The target was the lipoyl-binding domain of the glycine cleavage system H protein from Listeria monocytogenes serovar 1/2a.

Target sequence (residues cited without a prefix): SYVIGITDFAQDQLGDIVFVELPEVGDTVTKGDSIGSIESVKTVSDFYAPVTGKVVAVNETLEDEPELINSNPYDTGWILKLE

Starting antibody Fv (heavy chain H:, light chain L:, each numbered sequentially): VH: QVQLTESGPGLVAPSQSLSITCTVSGFSVKRKTFHWVRQPPGKGLEWLVVILGSENEYYNSALKSRLSISKDNSKSQVFLKMNSLQTDDTAMYYCARIHFWEYWGQGTTLTVSS VL: DIELTQSPATLSVTPGDSVSLSCRASQSISNALHWYQQKSHESPRLLIKYASTLESGIPSRFSGSGSGTDFTLSINSVETEDFGMYFCQQDYLLPYTFGGGTKLEIK

Folding the sequences together gives this model.
Amino acid sequence: SYVIGITDFAQDQLGDIVFVELPEVGDTVTKGDSIGSIESVKTVSDFYAPVTGKVVAVNETLEDEPELINSNPYDTGWILKLE
Amino acid sequence: QVQLTESGPGLVAPSQSLSITCTVSGFSVKRKTFHWVRQPPGKGLEWLVVILGSENEYYNSALKSRLSISKDNSKSQVFLKMNSLQTDDTAMYYCARIHFWEYWGQGTTLTVSS
Amino acid sequence: DIELTQSPATLSVTPGDSVSLSCRASQSISNALHWYQQKSHESPRLLIKYASTLESGIPSRFSGSGSGTDFTLSINSVETEDFGMYFCQQDYLLPYTFGGGTKLEIK
Repeated sequence: SYVIGITDFAQDQLGDIVFVELPEVGDTVTKGDSIGSIESVKTVSDFYAPVTGKVVAVNETLEDEPELINSNPYDTGWILKLE
Repeated sequence: QVQLTESGPGLVAPSQSLSITCTVSGFSVKRKTFHWVRQPPGKGLEWLVVILGSENEYYNSALKSRLSISKDNSKSQVFLKMNSLQTDDTAMYYCARIHFWEYWGQGTTLTVSS
Repeated sequence: DIELTQSPATLSVTPGDSVSLSCRASQSISNALHWYQQKSHESPRLLIKYASTLESGIPSRFSGSGSGTDFTLSINSVETEDFGMYFCQQDYLLPYTFGGGTKLEIK
């Protein structure tokens, strides 16, 4: 499986993250599809599937603590998991 | 299956108000982003308004004083309201999700005529 | 607001011709430019996202290029199903905006 998080480049550009829109568990995605969006104080950006797969988990903590995407991207700030 | 379906009054007189409903099936509208776009007959697309997943609202600058958007999560509906209608508000009105899970409704026609 | 200017307003071509449609932004929008097709009596259909990425299910004869302020949609060997309107759209900043459109019609 693949754990999806934000890239270092995207973190620098986003500023404070205030909301994230995630796919649903069970959704099938194709490499290159938009699979969610991130709303920051500066902009709203899509993020894309790096591989084709099925969404098996989403980080529900991000509903309340979206800032974790930037502040702890390698641990509690993961976004979703694909198989 | 995801579907966006617009419904509205069809024909209204000038100076009256419009209310158009977008009914969403196939997923919850809660924490989801929705846009309204219109197209006058024979003309291009005009973006009107968005309600973001955060519930923040952003409006077309020229129309902001006459527009509002709202959402009813329990009914899976998104609403567009426009005041002080004029004949140049005649258009096809679309409910859409733009880019993330791109979907467009089939649109509903509004004619503003005396 | 960011203005998008499309040219030409109309392209008259024969099936099999290759064409390019232009979209120019009033300020840099990086790659946040998207292309839509709209056939008569239909809703818009996303073709190209982020200047050059082909949307799933769109034929490979469509391609996009550009960044900053100047963007191009190219159709290699136009087919009869391709006739209709083409719109560019930016999502760099809210409010989103569309270009005025280019009509692709049979010569």

All structures and binding effects described here came from computation, and none was measured.

The first variant carried H:R97S in CDR-H3, where the arginine had formed a salt bridge with the target's Glu21. In silico, its affinity declined relative to the starting design, which remained the baseline. The variant could not be placed on the target with confidence. Serine is short and neutral, so the likely cause was the loss of a positive charge able to reach the Glu21 carboxylate.

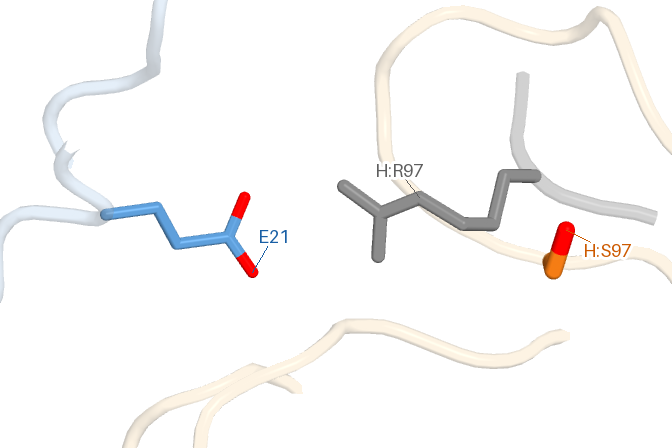
H:R97S beside Glu21, with the old side chain in gray, the new one in orange and target residues in blue. Dashes in these pictures mark polar contacts in a single prediction; the text follows the consensus of the predictions, so the two can differ.

The next variant combined H:K32R in CDR-H1 with H:G53R in CDR-H2. The lysine had rested against Glu21, while the glycine had only grazed Phe19. Adding these replacements was predicted to make binding weaker, and they were not kept. No reliable binding geometry emerged. Although positive charge might seem to suit this acidic region, an arginine in place of glycine may have crowded the loop. Either replacement could have been responsible.

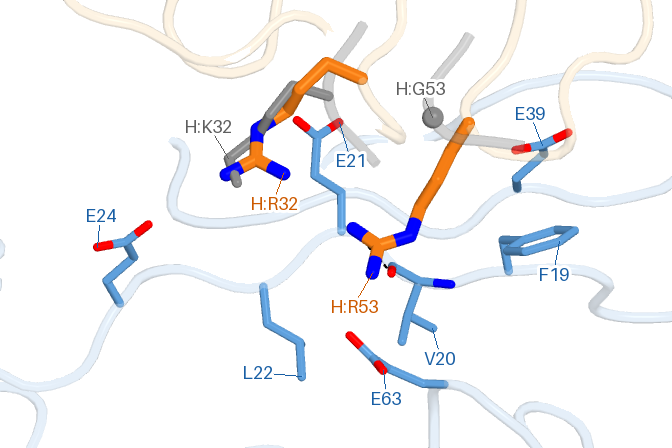
H:K32R and H:G53R near Phe19, Glu21, Glu24, Glu39 and Glu63.

L:T53I in CDR-L2 and L:L94F in CDR-L3 altered residues that had made no lasting contact with the target. The variant's predicted affinity was higher, and it became the baseline. L:Ile53 merely brushed Tyr48, but L:Phe94 packed against Lys42 and Thr43, and its backbone formed a hydrogen bond with that of Lys42. Nearby, L:Tyr96 gained a hydrogen bond to Thr43. A flat ring can lie along the hydrocarbon portion of a lysine, and here it may have settled CDR-L3 against the target loop. The contacts pointed toward the phenylalanine, although neither replacement was made alone.

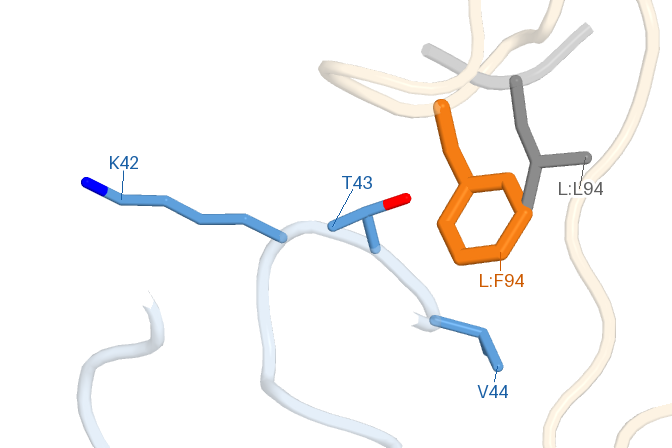
L:L94F beside Lys42, Thr43 and Val44.

H:L52E and H:S54L both fell in CDR-H2. The leucine had packed against Glu39 and Val44, and the serine had lain against Phe19 while hydrogen bonding to Glu39. The sequence containing them was predicted to bind far more loosely than the baseline and was dropped. Its position on the target was uncertain. Glutamate would have brought a like charge close to Glu39, and leucine would have removed a hydrogen-bonding hydroxyl while adding bulk. Both were plausible penalties.

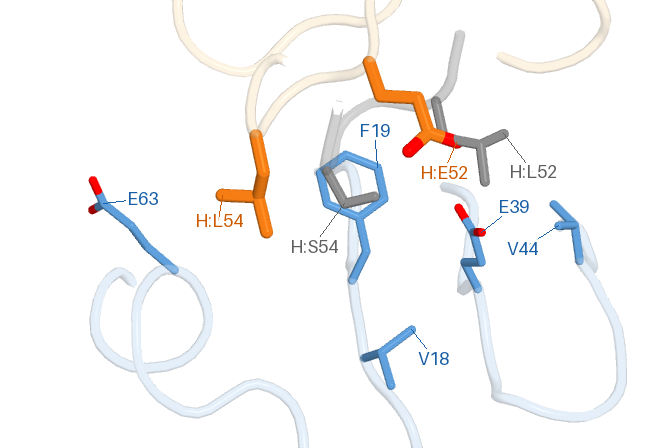
H:L52E and H:S54L near Phe19, Glu39 and Val44.

H:R31V replaced a CDR-H1 arginine that had packed against Phe19 and Glu63 and formed a salt bridge with the latter. The mutant was expected to bind less avidly than the baseline, so the arginine stayed. Valine preserved the contact with Phe19 but no longer reached Glu63. Nonpolar packing alone apparently could not substitute for a long side chain that served both the aromatic ring and the acid.

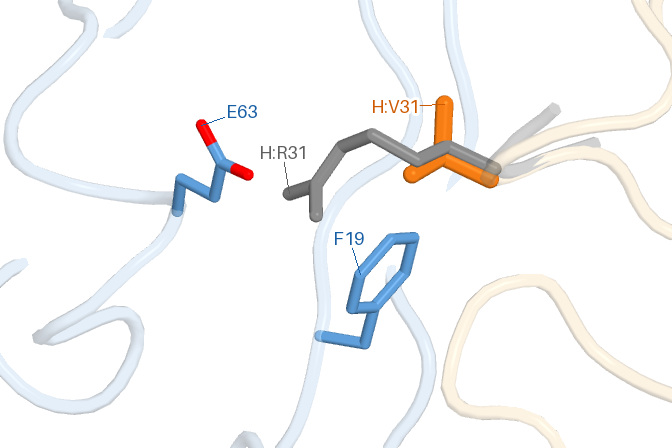
H:R31V beside Phe19 and Glu63.

In CDR-L3, L:Y92F was paired with L:L93T. The tyrosine had made glancing contact with Lys42 and Thr43, and the leucine had packed against Lys42. Predicted engagement of the target persisted essentially unchanged, and the baseline was retained. L:Phe92 just reached Thr43, while L:Thr93 had no consistent partner. The tyrosine hydroxyl and the leucine's packing therefore seemed to contribute little.

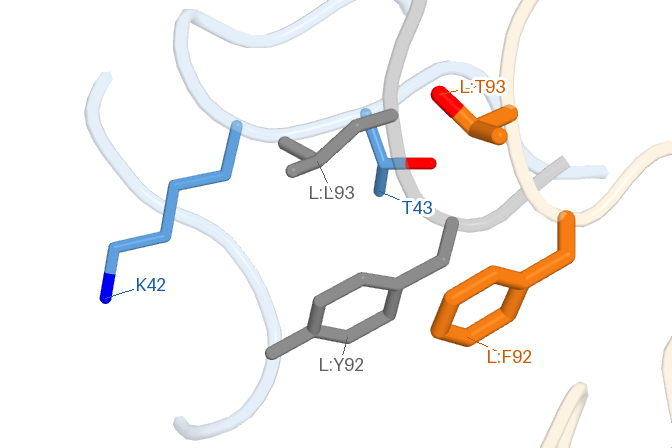
L:Y92F and L:L93T beside Lys42 and Thr43.

Another variant joined L:S30K in CDR-L1 to L:L93G. The serine had skimmed Gln13, and the leucine had again been resting on Lys42. In silico, affinity was on par with the baseline, and neither replacement was adopted. L:Lys30 stayed at the fringe of Gln13, and L:Gly93 only brushed Lys42 and Thr43. With threonine and glycine both tolerated, the side chain at L:93 appeared dispensable even though it lay in the interface.

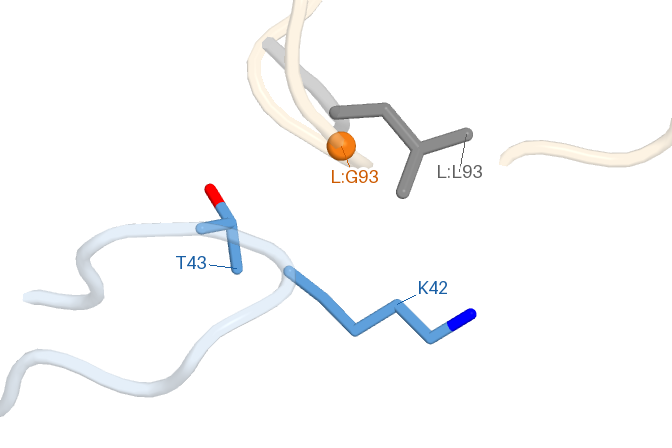
L:L93G beside Lys42 and Thr43.

H:S54T and L:Y96D involved both chains. The serine had contacted Phe19 and hydrogen bonded to Glu39, while the CDR-L3 tyrosine had hydrogen bonded to Thr43 and the backbone of Val44. Adding the pair was predicted to make binding much weaker, and the baseline stood. The model gave no dependable arrangement for the complex. Aspartate was probably too short to reproduce the tyrosine's bonds. Threonine kept a hydroxyl, but its extra methyl group may also have fitted poorly.

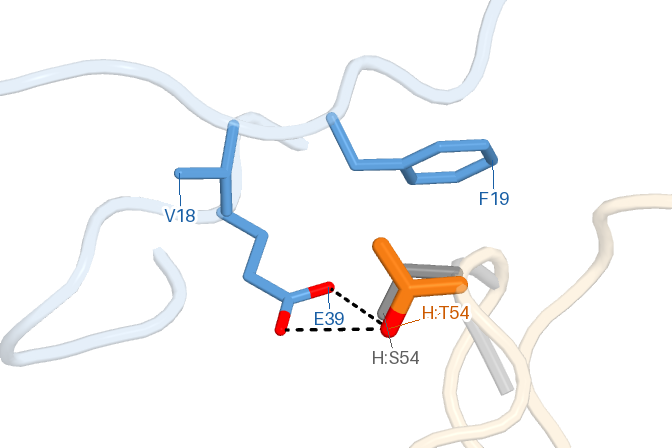
H:S54T near Val18, Phe19 and Glu39.

L:Y50W in CDR-L2 was tested with L:Y92P. L:Tyr50 had packed against Asp46 and Tyr48 and hydrogen bonded to the Asp46 backbone, whereas L:Tyr92 had lain only lightly against Lys42 and Thr43. Predicted affinity was far lower than the baseline's, and the variant was set aside. No trustworthy bound structure was obtained. Tryptophan is larger than tyrosine and lacks its hydroxyl, which may have disrupted the fit at Asp46. Proline could equally have distorted CDR-L3, since it restricts the backbone even where a side chain matters little.

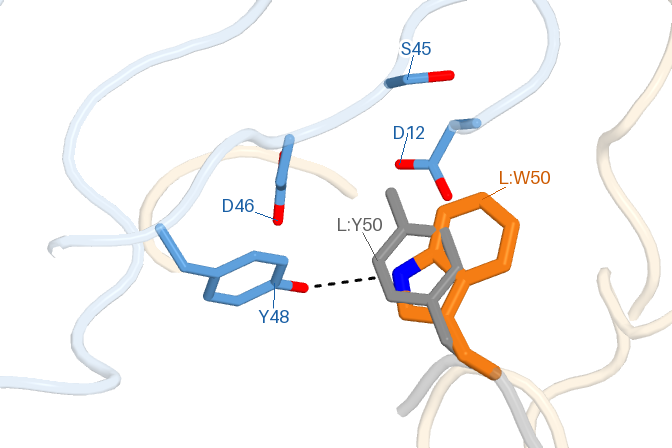
L:Y50W near Ser45, Asp46 and Tyr48.

H:R31K and H:K32N changed neighboring basic residues. The arginine had engaged Phe19 and Glu63, and in this baseline the lysine had both packed against Glu21 and formed a salt bridge with Glu24. The sequence containing them was modelled as binding more loosely and was not carried forward. H:Lys31 retained the Phe19 contact and the salt bridge to Glu63, though it no longer packed against that glutamate. H:Asn32 lost Glu24 and scarcely reached Glu21. Reduced packing, reduced positive charge or both could have accounted for the decline.

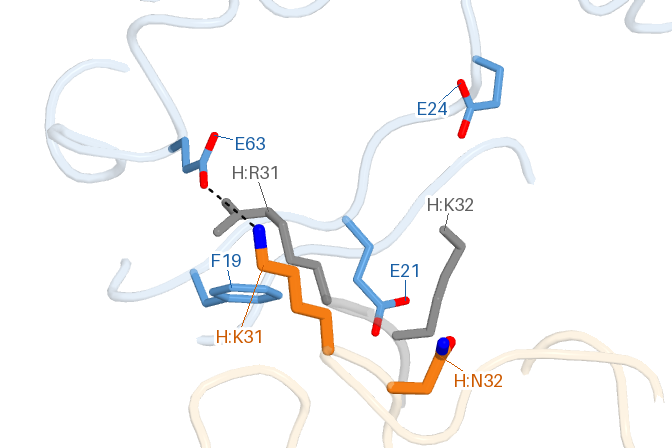
H:R31K and H:K32N near Phe19, Glu21, Glu24 and Glu63.

L:F94D replaced the ring that had packed against Lys42 and Thr43, at the position whose backbone bonded to that of Lys42. The mutant was expected to bind far less avidly than the baseline, and phenylalanine was kept. The model could not settle on a binding mode. Aspartate might have been expected to pair with Lys42, but this single replacement suggested that the site valued nonpolar surface over an opposite charge. Burying a carboxylate also carries the cost of stripping away its water.

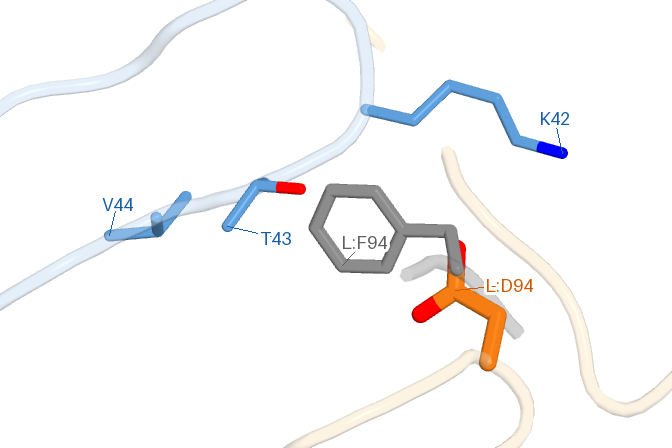
L:F94D beside Lys42, Thr43 and Val44.

H:N56Q in CDR-H2 accompanied H:F100S in CDR-H3. The asparagine had hydrogen bonded to Glu39. The phenylalanine had covered Glu21 and the stretch from Ser34 to Ser37, with its backbone bonded to Asp46. Predicted engagement of the target waned, leaving the baseline in place. H:Gln56 found no stable partner, and H:Ser100 made only marginal contacts. H:Gly53 gained a backbone hydrogen bond to Glu39, while H:Lys32 lost its salt bridge to Glu24. Serine probably left much of the patch around Gly36 uncovered, although the longer amide at H:56 may have shared the blame.

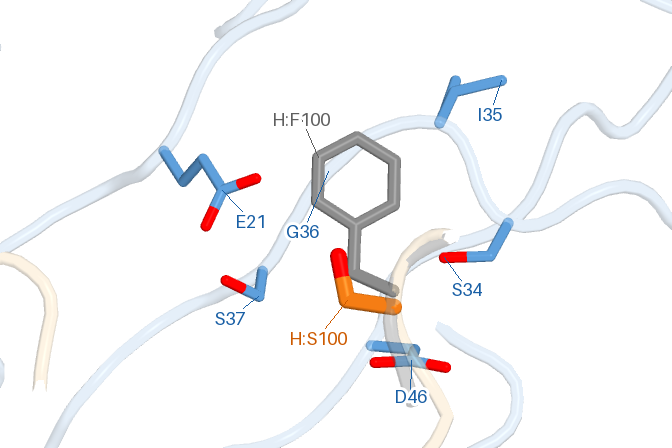
H:F100S beside Glu21, Ser34 through Ser37, and Asp46.

H:S54G and L:F94I removed, respectively, the hydroxyl beside Phe19 and Glu39 and the ring lying on Lys42 and Thr43. In silico, affinity declined sharply relative to the baseline, and both replacements were discarded. The placement of the antibody was again doubtful. Glycine offered Glu39 no side-chain hydrogen bond, and branched isoleucine may have been a poor substitute for a flat ring. Every replacement of H:Ser54 had accompanied a large predicted loss, but always alongside another change, so its importance remained an inference.

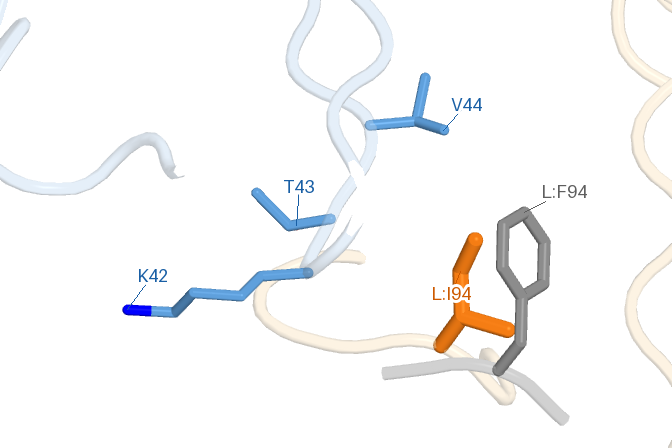
L:F94I beside Lys42, Thr43 and Val44.

H:Y58H replaced a CDR-H2 tyrosine that had only grazed Val41. Adding it was predicted to make binding tighter, and this variant became the baseline. The histidine touched Val41 just as lightly, while H:Lys32 lost its salt bridge to Glu24 and H:Leu52 its packing against Val44. These contacts did not explain the gain, though they suggested that the Glu24 salt bridge was not essential.

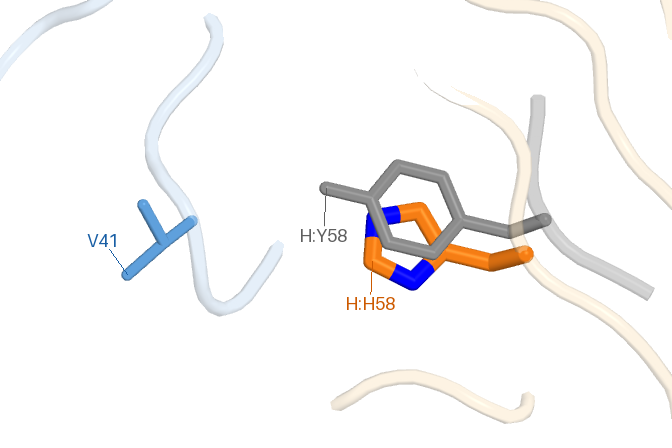
H:Y58H beside Val41.

H:R31K was then combined with H:F100L. The arginine had packed against Phe19 and Glu63, holding the latter through a salt bridge and a hydrogen bond to its backbone. The phenylalanine had spanned Glu21 to Pro23 and Ser34 to Gly36, with its own backbone bonded to Asp46. Predicted affinity was lower, and the baseline was unchanged. Lysine kept Phe19 and the salt bridge but lost the other Glu63 contacts. Leucine gave up Leu22, Pro23 and the bond to Asp46. H:Leu52 regained Val44, but H:His99 lost its hold on that residue and H:Trp101 left Asp27. Each replacement preserved the general chemistry while apparently covering less of the target, and their effects could not be separated.

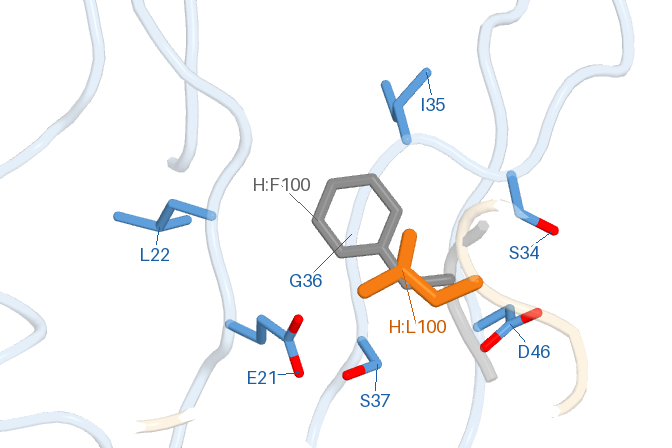
H:F100L near Glu21, Leu22, Ser34 through Ser37, and Asp46.

H:T33S in CDR-H1 was paired with H:W101Q in CDR-H3. In this baseline the threonine had been in slight contact with Glu21, while the tryptophan had packed against Asp27 and hydrogen bonded to the Ser34 backbone. The sequence containing them was predicted to bind more tightly and became the baseline. H:Ser33 hydrogen bonded to Glu21 through its backbone, and H:Gln101 made no persistent contact. H:Leu52 recovered Val44, whereas H:Lys32 no longer packed against Glu21, nor L:Tyr50 against Asp46. The smaller serine may have let CDR-H1 sit better against Glu21, but neither replacement could be credited alone.

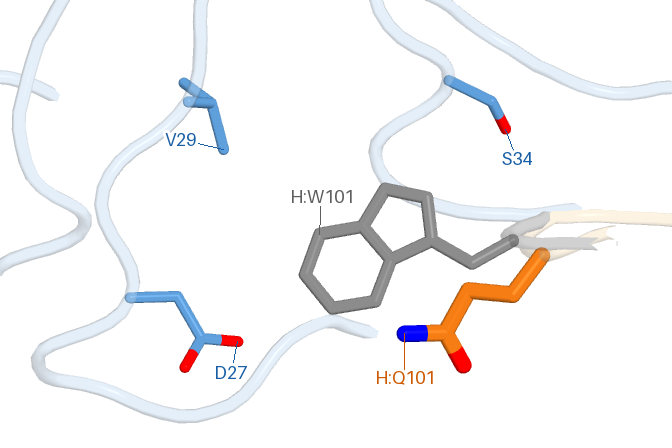
H:W101Q near Asp27, Val29 and Ser34.

That variant was the best overall, carrying H:T33S, H:Y58H, H:W101Q, L:T53I and L:L94F. It was predicted to bind far better than the starting design, with moderate confidence in the modelled interface.

Final sequence: VH: QVQLTESGPGLVAPSQSLSITCTVSGFSVKRKSFHWVRQPPGKGLEWLVVILGSENEHYNSALKSRLSISKDNSKSQVFLKMNSLQTDDTAMYYCARIHFQEYWGQGTTLTVSS VL: DIELTQSPATLSVTPGDSVSLSCRASQSISNALHWYQQKSHESPRLLIKYASILESGIPSRFSGSGSGTDFTLSINSVETEDFGMYFCQQDYLFPYTFGGGTKLEIK

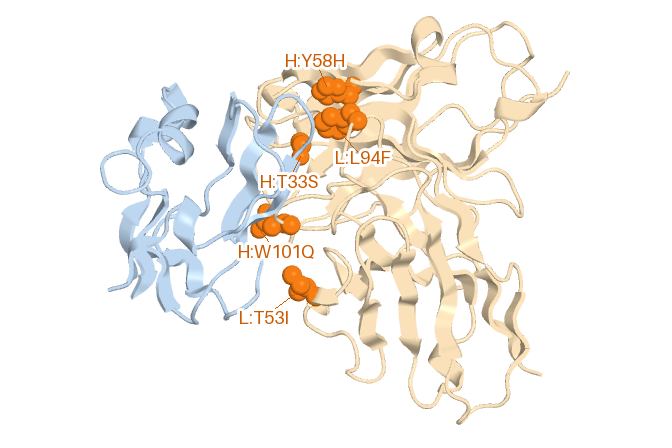
The final complex, with the target in pale blue, the binder in pale orange and side chains that differ from the start as orange spheres.

The predictions favored a binder that met the target's acids with long basic side chains and covered the neighboring surfaces with aromatic rings. Single replacements gave the clearest support to arginine at H:97 for Glu21, arginine at H:31 for Glu63 and Phe19, and phenylalanine at L:94 for Lys42 and Thr43. Paired replacements supported, less directly, phenylalanine at H:100 over the Gly36 patch, and leucine at H:52 with small polar H:Ser54 and H:Asn56 around Glu39. They likewise favored tyrosines at L:50 and L:96, which hydrogen bonded to the target backbone at Asp46 and Val44. Histidine was preferred to tyrosine at H:58 for reasons that stayed unclear, while L:93 and H:101 did not appear to need bulky side chains.

The predictions argued against short neutral residues in place of the two arginines and against smaller side chains in place of the two phenylalanines. They also discouraged acids at H:52, L:94 and L:96, each of which appeared in a variant with a large predicted loss, although only the one at L:94 was tested alone.